User: An arginine on a strand of human neurofascin's fibronectin type-III domain sits where both chains of this antibody Fv meet it. What surrounds it?

Target: RPRDLELTDLAERSVRLTWIPGDANNSPITDYVVQFEEDQFQPGVWHDHSKYPGSVNSAVLRLSPYVNYQFRVIAINEVGSSHPSLPSERYRTSGA

Starting Fv: VH: EVQLVESGGGLIQPGGSLRLSCAASGLTFDFYGMSWVRQAPGKGLEWVSVLYKADITNYAGSVKGRFTISRDNSKNTLYLQMNSLRAEDTAVYYCAREPPKSGLDVWGQGTTVTVSS VL: DIQMTQSPSSLSASVGDRVTITCRASQSVSNLLNWYQQKPGKAPKLLIYAASSLQSGVPSRFSGSGSGTDFTLTISSLQPEDFATYYCQQDYSSFPFTFGPGTKVDIK

This is the structural model for those sequences.
């Protein structure tokens, strides 16, 4: 499973998420699903944000204003999906 | 099921005003951004305005100062107040939903505004 | 403002053809590039977001690729219902969001 999530390039409406891929368990990772959680409207509920090829470990995420985000990443291979990563730190977007 | 329905279009003289409405069902405005996008006859798509929670708004330069986006949460309805209309504002106006990720994932069918003398 | 261009402006193709449409941004938009399909008299429909993420309910024959300034929409085997105009759109810039001029796909 992915680990060590890091947020960089913090901007009003975007952030770069970087993660360290986990072990492939003898089956190559085909995709990553990035999920988000916000603590105002549906706290504790995780939503799909975007999906990326298994060859990448970084992506720029577009964000809505005035949302307090945290993220997690799920690895997908031909067998199924991993357990989610530990959540990232929170990032609260400002108004734009 | 999420549904967006625009209304309020029509024929108006230059300098006139119209208010467009977008009735939403199956969503709350606070979770989603709401945009107006227009398309002049035979032309491409042009983003016009967006509204996010806490009444955060933005406008295309061509409409800034003349158009005002707003909402009425009790009616679950988005509005576009268009003042000082010009011939180049003639278009089909769509409302569209922006999830807290990317892309305008739900669109209404559009309402037509024609500005001519 | 970030200007978007598309190539070709139009093309004619037959059912079953592989179709490739390109989109170029005047400056990097990272992976924040969306693709829409629009049929005459209808509202646009989101196909691809974040360069390569397929929208729910969109057939798998549609795919997107690219990052930075150069992006591609591919239809692997064109179907009768795919004759439409396709728009790219960047939402990397705070504002304005900008659309490409469109690529019309017609029956050969």
């Amino acid at each position: 499973r992915p680990r060590d999530l890091e947020l960089t390039d913090l901007a009003e409406r975007s952030v770069r998420l970087t993660w360290i891929p986990g072990d492939a368990n003898n089956s190559p990772i085909t995709d990553y699903v990035v999920q988000f959680e916000e603590d105002q409207f549906q706290p504790g509920v995780w939503h799909d944000h975007s999906k990326y090829p298994g060859s990448v470990n970084s992506a720029v995420l577009r964000l809505s204003p005035y949302v307090n985000y945290q993220f997690r990443v799920i690895a997908i291979n031909e067998v199924g999906s991993s357990h989610p990563s530990l959540p990232s730190e929170r990032y609260r977007t400002s108004g734009a | 099921e999420v549904q967006l329905v625009e209304s309020g279009g029509g024929l108006i003289q230059p300098g006139g005003s119209l208010r467009l409405s977008c009735a939403a069902s199956g969503l709350t405005f606070d979770f989603y951004g709401m945009s107006w996008v227009r398309q002049a006859p035979g032309k491409g798509l042009e983003w016009v305005s967006v509204l996010y929670k806490a009444d955060i708004t933005n406008y295309a330069g061509s409409v800034k100062g003349r158009f005002t986006i707003s909402r009425d949460n009790s009616k679950n309805t988005l509005y576009l107040q268009m003042n000082s209309l010009r011939a180049e504002d003639t278009a089909v106006y769509y409302c569209a939903r922006e999830p807290p990720k990317s892309g305008l994932d739900v669109w209404g069918q559009g309402t037509t505004v024609t500005v001519s003398s | 403002d970030i200007q978007m261009t598309q190539s070709p402006s139009s093309l004619s193709a037959s059912v079953g053809d592989r179709v490739t449409i390109t989109c170029r941004a005047s400056q990097s938009v990272s992976n924040l590039l969306n693709w829409y399909q629009q049929k005459p008299g209808k509202a646009p429909k989101l196909l691809i977001y974040a360069a390569s993420s397929l929208q729910s309910g969109v057939p798998s024959r549609f795919s997107g690729s690219g990052s930075g300034t150069d992006f591609t929409l591919t239809i692997s085997s064109l179907q009768p219902e795919d004759f439409a105009t396709y728009y790219c759109q960047q939402d990397y810039s705070s504002f304005p969001f900008t659309f490409g001029p469109g690529t019309k796909v017609d029956i050969k």

Reply: That is R62. Heavy chain (HC) E98 and light chain (LC) D91 form salt bridges with it, and LC L32 rests against it. Nearby are R13 and an aromatic patch of F36, F41 and Y66. Numbering is sequential along each chain, and residues without HC or LC are the target's. All structures and binding effects here come from computation, not measurement.

User: In the first round, how does binding shift with HC D30L, HC Y52F and LC L32R?

Reply: Sharply downward, by prediction, with no reliable pose. HC Y52F removes the hydroxyl that hydrogen-bonds to R13 and R62, and LC L32R puts positive charge near R62. Either could hurt. The start remains the incumbent, the best design so far, on which each round builds.

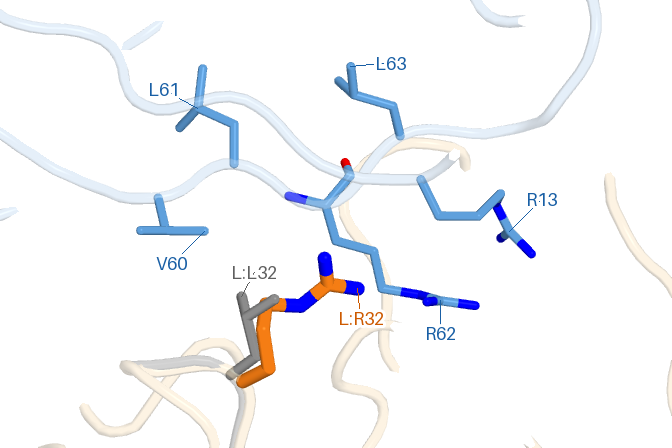
LC L32R is overlaid on the earlier pose near V60 and R62, with the old side chain gray, the new orange and target residues blue. Here and below, any dashes link polar atoms that lie close in one sampled model; the discussion ignores those that don't recur across predictions.

User: Categorise HC A54L with LC L32V: affinity-enhancing, reducing or neutral?

Reply: Affinity-reducing, as modelled. HC A54 grazes Y66, while LC L32 lies against V60 and R62. The shorter valine may lose that packing, but the variant's placement is too uncertain to tell.

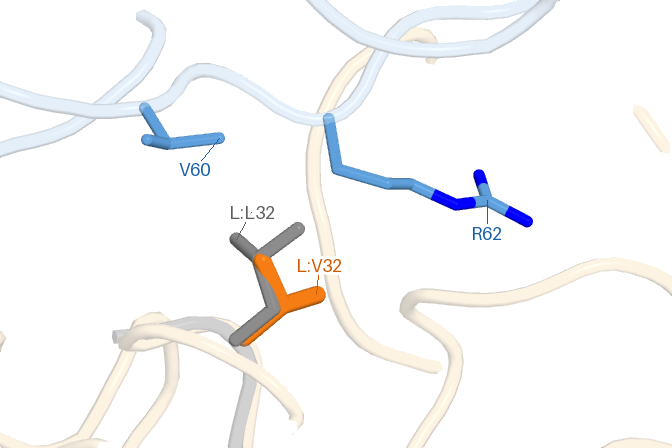
LC L32V is shown with V60 and R62.

User: Do HC D30Y, HC S102W and LC A50M make a weaker or stronger partner?

Reply: Weaker, the prediction suggests. The original residues touch F41, R62 and, faintly, the target's Y52, respectively. All the replacements are larger, so crowding is possible, though no dependable pose shows it.

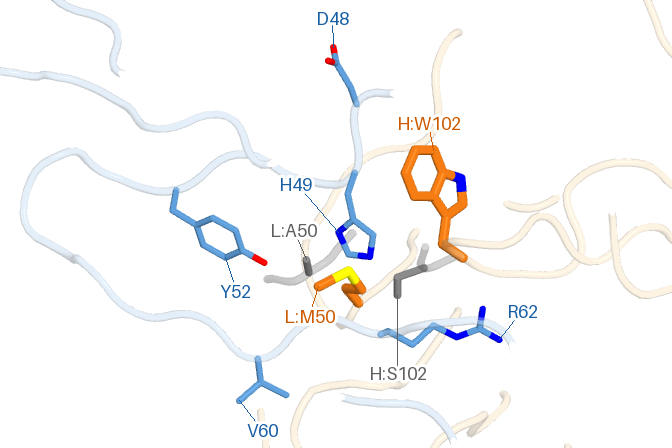
HC S102W and LC A50M appear with H49, R62 and the target's Y52.

User: Explain what HC G33D, P100S and K101N do to binding.

Reply: They enhance predicted binding and are carried forward. HC D33 hydrogen-bonds to S64, where glycine had no steady contact. HC S100 retains proline's contact with F36 and adds hydrogen bonds to E38 and, through its backbone, to R62 and L63. Unlike proline, serine has a backbone NH to donate. HC N101 stays against H49 and now bonds to its backbone.

The pose shifts, and the backbones of HC P99 and S102 also engage R62. This network probably outweighs some lost packing, though no single mutation can be credited.

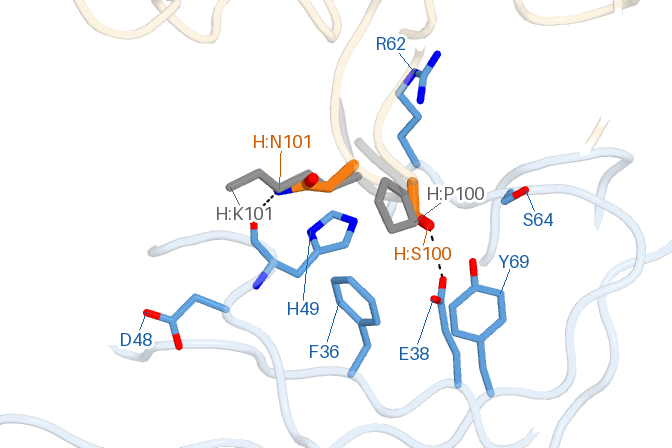
HC P100S and K101N are shown with F36, E38, H49 and R62.

User: Would you expect LC L32R with LC F97E to destabilise the complex?

Reply: Yes, the model points that way. LC E97 gains a salt bridge with R62, where phenylalanine only brushed R13. But LC L32, which lay against R13, S14 and R62, becomes a positive charge beside R62, and HC S100 loses its bond to E38. Those costs seem to outweigh the bridge.

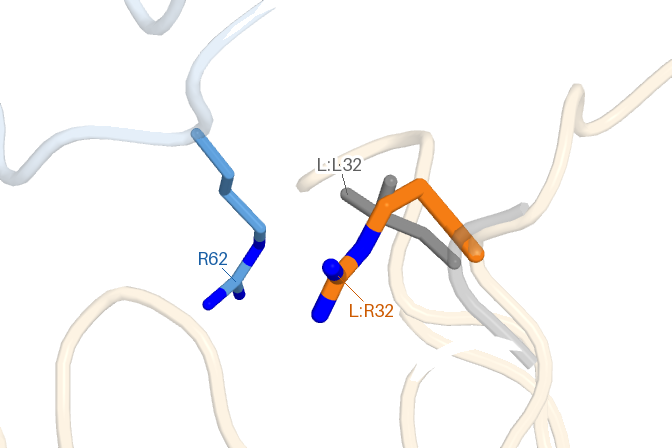
LC L32R appears beside R62, with the old binder overlaid on the new pose.

User: How does binding shift, if at all, with HC E98W, LC F95R and LC F97D?

Reply: It shows no clear predicted shift, so the incumbent stays. HC W98 still touches R62 but gives up glutamate's salt bridges to R13 and R62. LC D97 forms its own bridge to R13, perhaps compensating, while LC R95 merely skims A96.

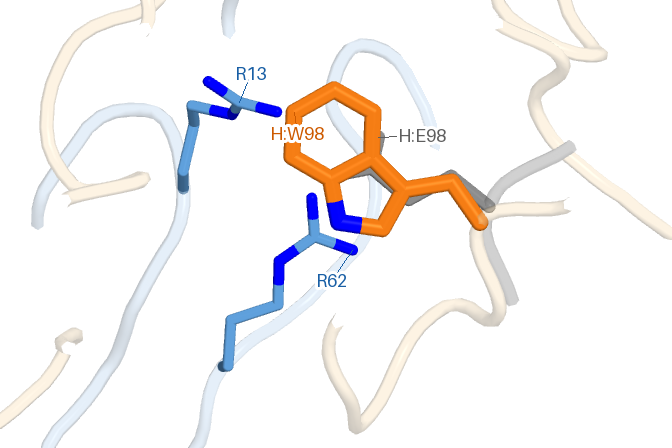
HC E98W is shown with R13 and R62.

User: How would you categorise HC F31H, HC S102Y and LC L32E?

Reply: Strongly affinity-reducing in the prediction, with no trustworthy pose. HC F31 packs against F41 and Q42, and histidine is smaller and more polar. Tyrosine adds bulk where the HC S102 backbone meets R62. An acid at LC 32 looks suited to the nearby arginines, but it does not rescue this combination.

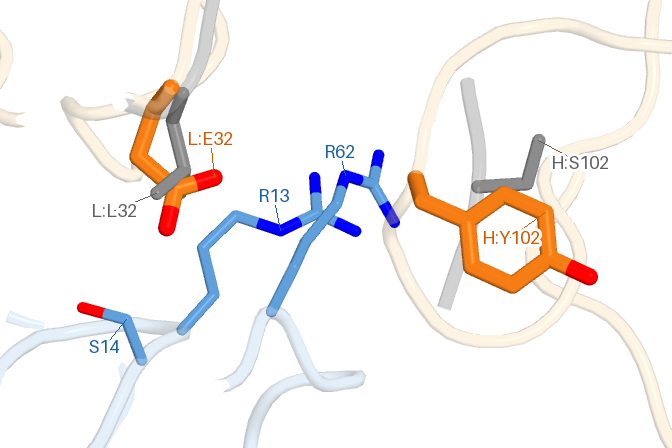
LC L32E and HC S102Y are overlaid on the earlier pose near R13, S14 and R62.

User: Is the variant with HC D33P, I56L and S100D weaker or stronger?

Reply: Much weaker, as computed, and its placement is unresolved. Proline cannot reproduce the HC D33 side-chain bond to S64, and aspartate at HC 100 would face the like-charged E38. HC I56L reshapes a contact with Y66.

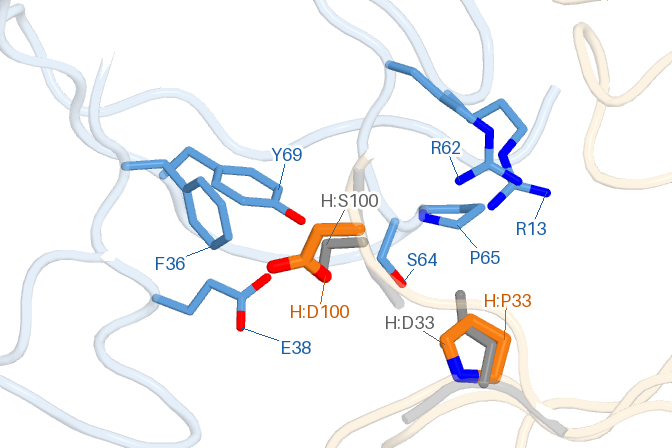
HC S100D and D33P are overlaid on the earlier pose near E38, R62 and S64.

User: What do HC D30Y, HC S102R and LC Y92F do to binding?

Reply: They enhance it in the model and join the incumbent. HC Y30 packs against F41, which aspartate hardly reached, and hydrogen-bonds to the Q40 backbone. HC R102 keeps serine's backbone bond to R62. LC F92, lacking the hydroxyl, settles onto the nonpolar A11 that tyrosine only grazed. LC D91 and LC S94 gain bonds to R13 and A96, respectively.

HC D30Y also appeared in a weaker variant, so a mutation's company and background evidently matter.

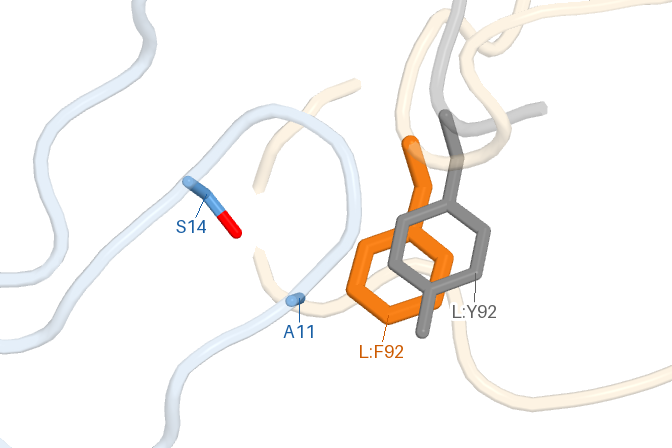
LC Y92F is shown with A11 and S14.

User: Would HC Y52I, HC A54M and LC F92W destabilise the complex?

Reply: Yes, severely, by prediction, and no convincing pose emerges. Isoleucine removes the HC Y52 ring from P65 and Y66, while methionine and tryptophan add bulk beside Y66 and A11. Poor shape matching is a plausible cause.

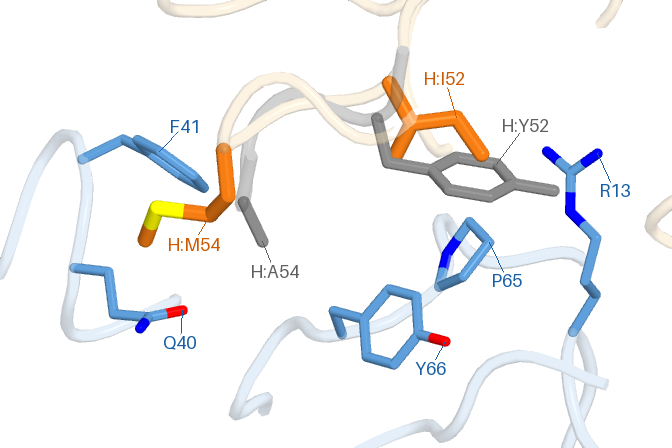
HC A54M and Y52I appear with F41, P65 and Y66.

User: Which way does binding shift with HC D33S and LC S94G?

Reply: Steeply downward, as modelled. HC S33 scarcely reaches S64, losing aspartate's hydrogen bond. LC G94 keeps a backbone bond to E12 but loses serine's other bonds, to E12 and A96, and its contact with P65. LC F92 also leaves A11. These small polar side chains appear to act as anchors.

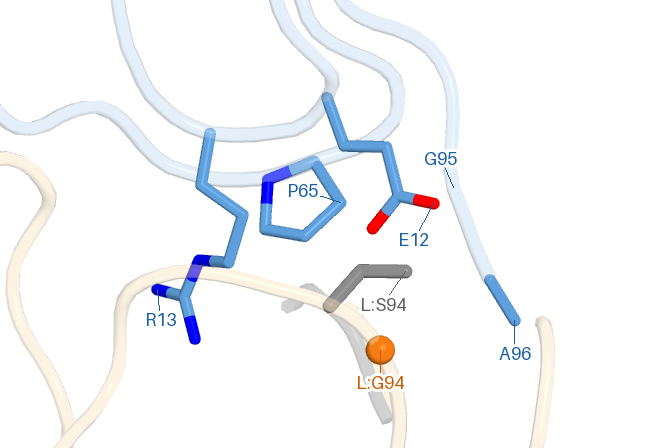
LC S94G is shown with E12, P65 and A96.

User: Categorise HC Y52W, S100Q and G103Q.

Reply: Affinity-reducing, by prediction. HC Q100 still touches F36 but loses serine's bonds to E38 and R62, perhaps because it is too long. HC W52 trades Y66 for R13 and S64, and HC Q103 finds no steady partner where glycine skimmed R62. The pose moves, breaking the salt bridges from HC K53 to E38 and HC E98 to R13.

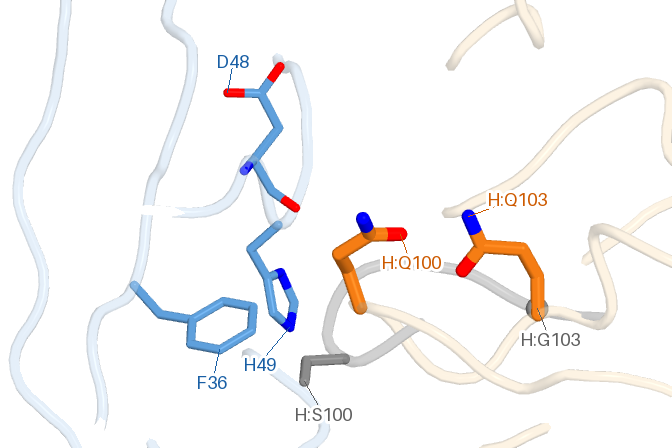
HC S100Q and G103Q appear with F36, D48 and H49, the old binder overlaid on the new pose.

User: Do HC A54V and LC F97L make a weaker or stronger partner?

Reply: Stronger, the model suggests, and both are kept. HC V54 reaches F41 as well as alanine's partner Y66, so a little more hydrophobic bulk seems to suit this aromatic patch. LC L97 has less contact with R13 than phenylalanine had, which offers no obvious gain, but the two mutations are not tested apart.

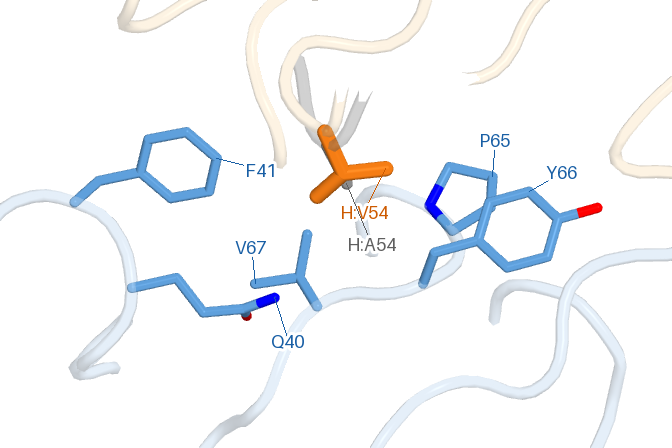
HC A54V is shown with F41 and Y66.

User: Explain the effect of HC D33S, S100Y and N101Y.

Reply: They greatly impair predicted binding. HC Y101 spreads from H49 across F36 and R62 to S64, and hydrogen-bonds to Y69. Yet HC Y100 loses serine's bonds to E38, R62 and L63, HC S33 loses the bond to S64, and the pose shifts. Broad aromatic contact apparently cannot replace that polar network.

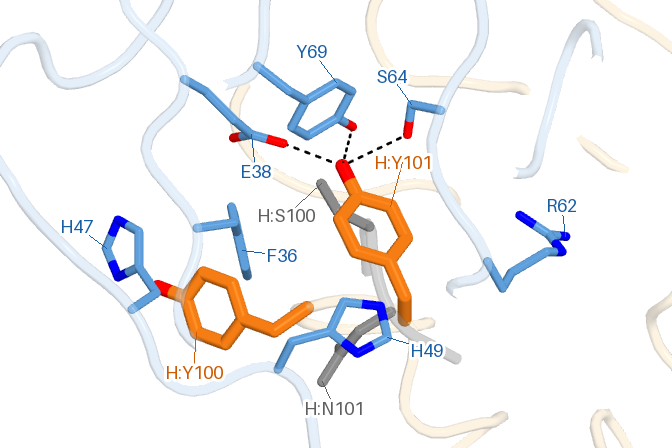
HC S100Y and N101Y appear with F36, E38, H49, R62 and Y69.

User: Would you expect HC V54I with LC S94D to destabilise the complex?

Reply: Yes, the computed loss is large. HC I54 touches F41 and Y66 just as valine does, making LC D94 the likelier cause. It replaces serine's hydrogen bonds to E12 and A96 with a negative charge beside E12, and LC F92 comes off A11.

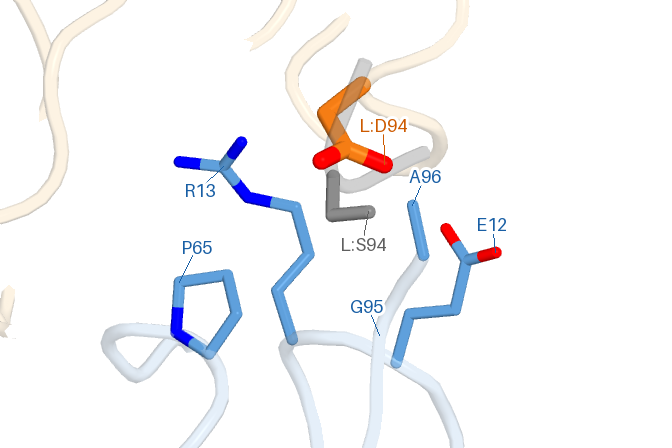
LC S94D is shown with E12, R13 and A96.

User: How does binding shift with HC R102P, LC S30D and LC F92M?

Reply: Downward, in the prediction. HC P102 loses the backbone bond to R62, and LC M92 abandons phenylalanine's contact with A11. LC D30 sits closer against V60 than serine did, but that seems too little to compensate, especially as HC E98 loses its bridge to R13.

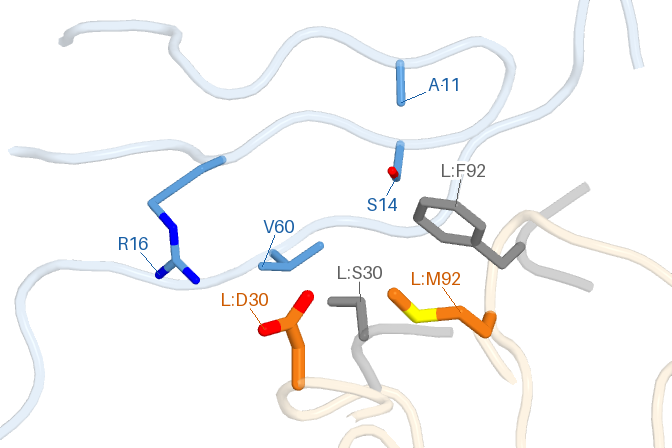
LC F92M and S30D appear with A11, S14 and V60.

User: Which category fits HC V54R, HC R102E and LC L32V?

Reply: Markedly affinity-reducing, as modelled. HC R54 gains a salt bridge to E38 and a bond to Q40, but gives up valine's packing on F41 and Y66. HC E102 loses its hold on R62, and LC V32 withdraws from S14 and R62. The pose shifts, and the new charge pairing seems a poor exchange.

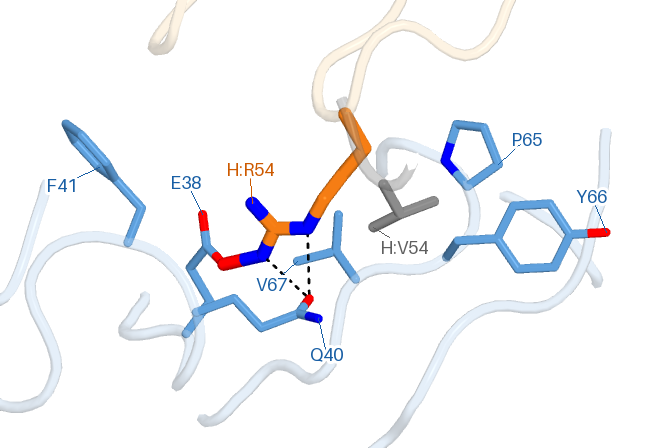
HC V54R is shown with E38, Q40, F41 and Y66.

User: Is the variant with HC K53E and P99E a weaker or stronger partner?

Reply: Far weaker, by prediction, with no credible pose. HC K53 pairs with E38 and lies against F41, so glutamate would turn attraction into repulsion. Replacing HC P99 may also loosen the loop whose backbone binds R62.

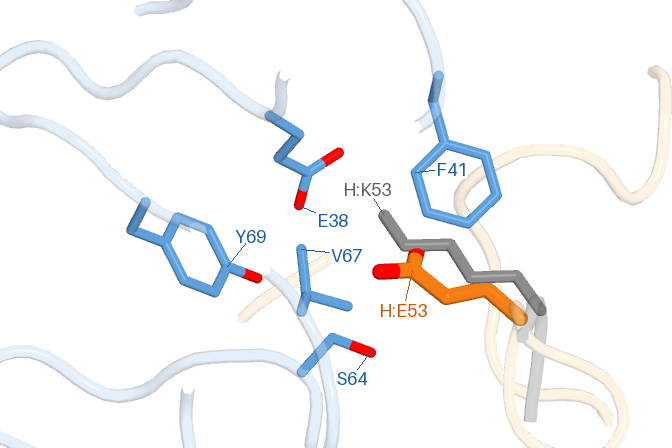
HC K53E is overlaid on the earlier pose near E38 and F41.

User: Which design comes out best, and what does this target want?

Reply: The best carries HC D30Y, G33D, A54V, P100S, K101N and S102R, plus LC Y92F and F97L. Its predicted binding is far better than the start's, and its interface is modelled with confidence.

Final Fv: VH: EVQLVESGGGLIQPGGSLRLSCAASGLTFYFYDMSWVRQAPGKGLEWVSVLYKVDITNYAGSVKGRFTISRDNSKNTLYLQMNSLRAEDTAVYYCAREPSNRGLDVWGQGTTVTVSS VL: DIQMTQSPSSLSASVGDRVTITCRASQSVSNLLNWYQQKPGKAPKLLIYAASSLQSGVPSRFSGSGSGTDFTLTISSLQPEDFATYYCQQDFSSFPLTFGPGTKVDIK

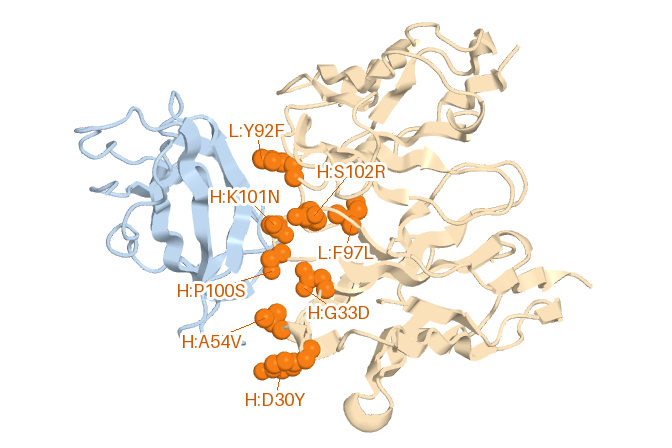
The final complex shows the target in pale blue, the binder in pale orange and side chains changed from the start as orange spheres.

Around R62, the predictions favor acids at HC 98 and LC 91, leucine at LC 32, and backbone hydrogen bonds from HC 99, 100 and 102. They favor short polar anchors: HC D33 for S64, HC S100 for E38, HC N101 for H49, and LC S94 for E12 and A96. E38 also suits the positive HC K53. The F41, P65 and Y66 surface suits aromatics at HC 30, 31 and 52 and branched hydrophobics at HC 54 and 56, while A11 suits phenylalanine at LC 92.

They argue against acids facing E12 or E38, arginine at LC 32, bulk at HC 100, and trimming the anchors at HC 33 or LC 94. Because every round changes several residues, these preferences remain inferences.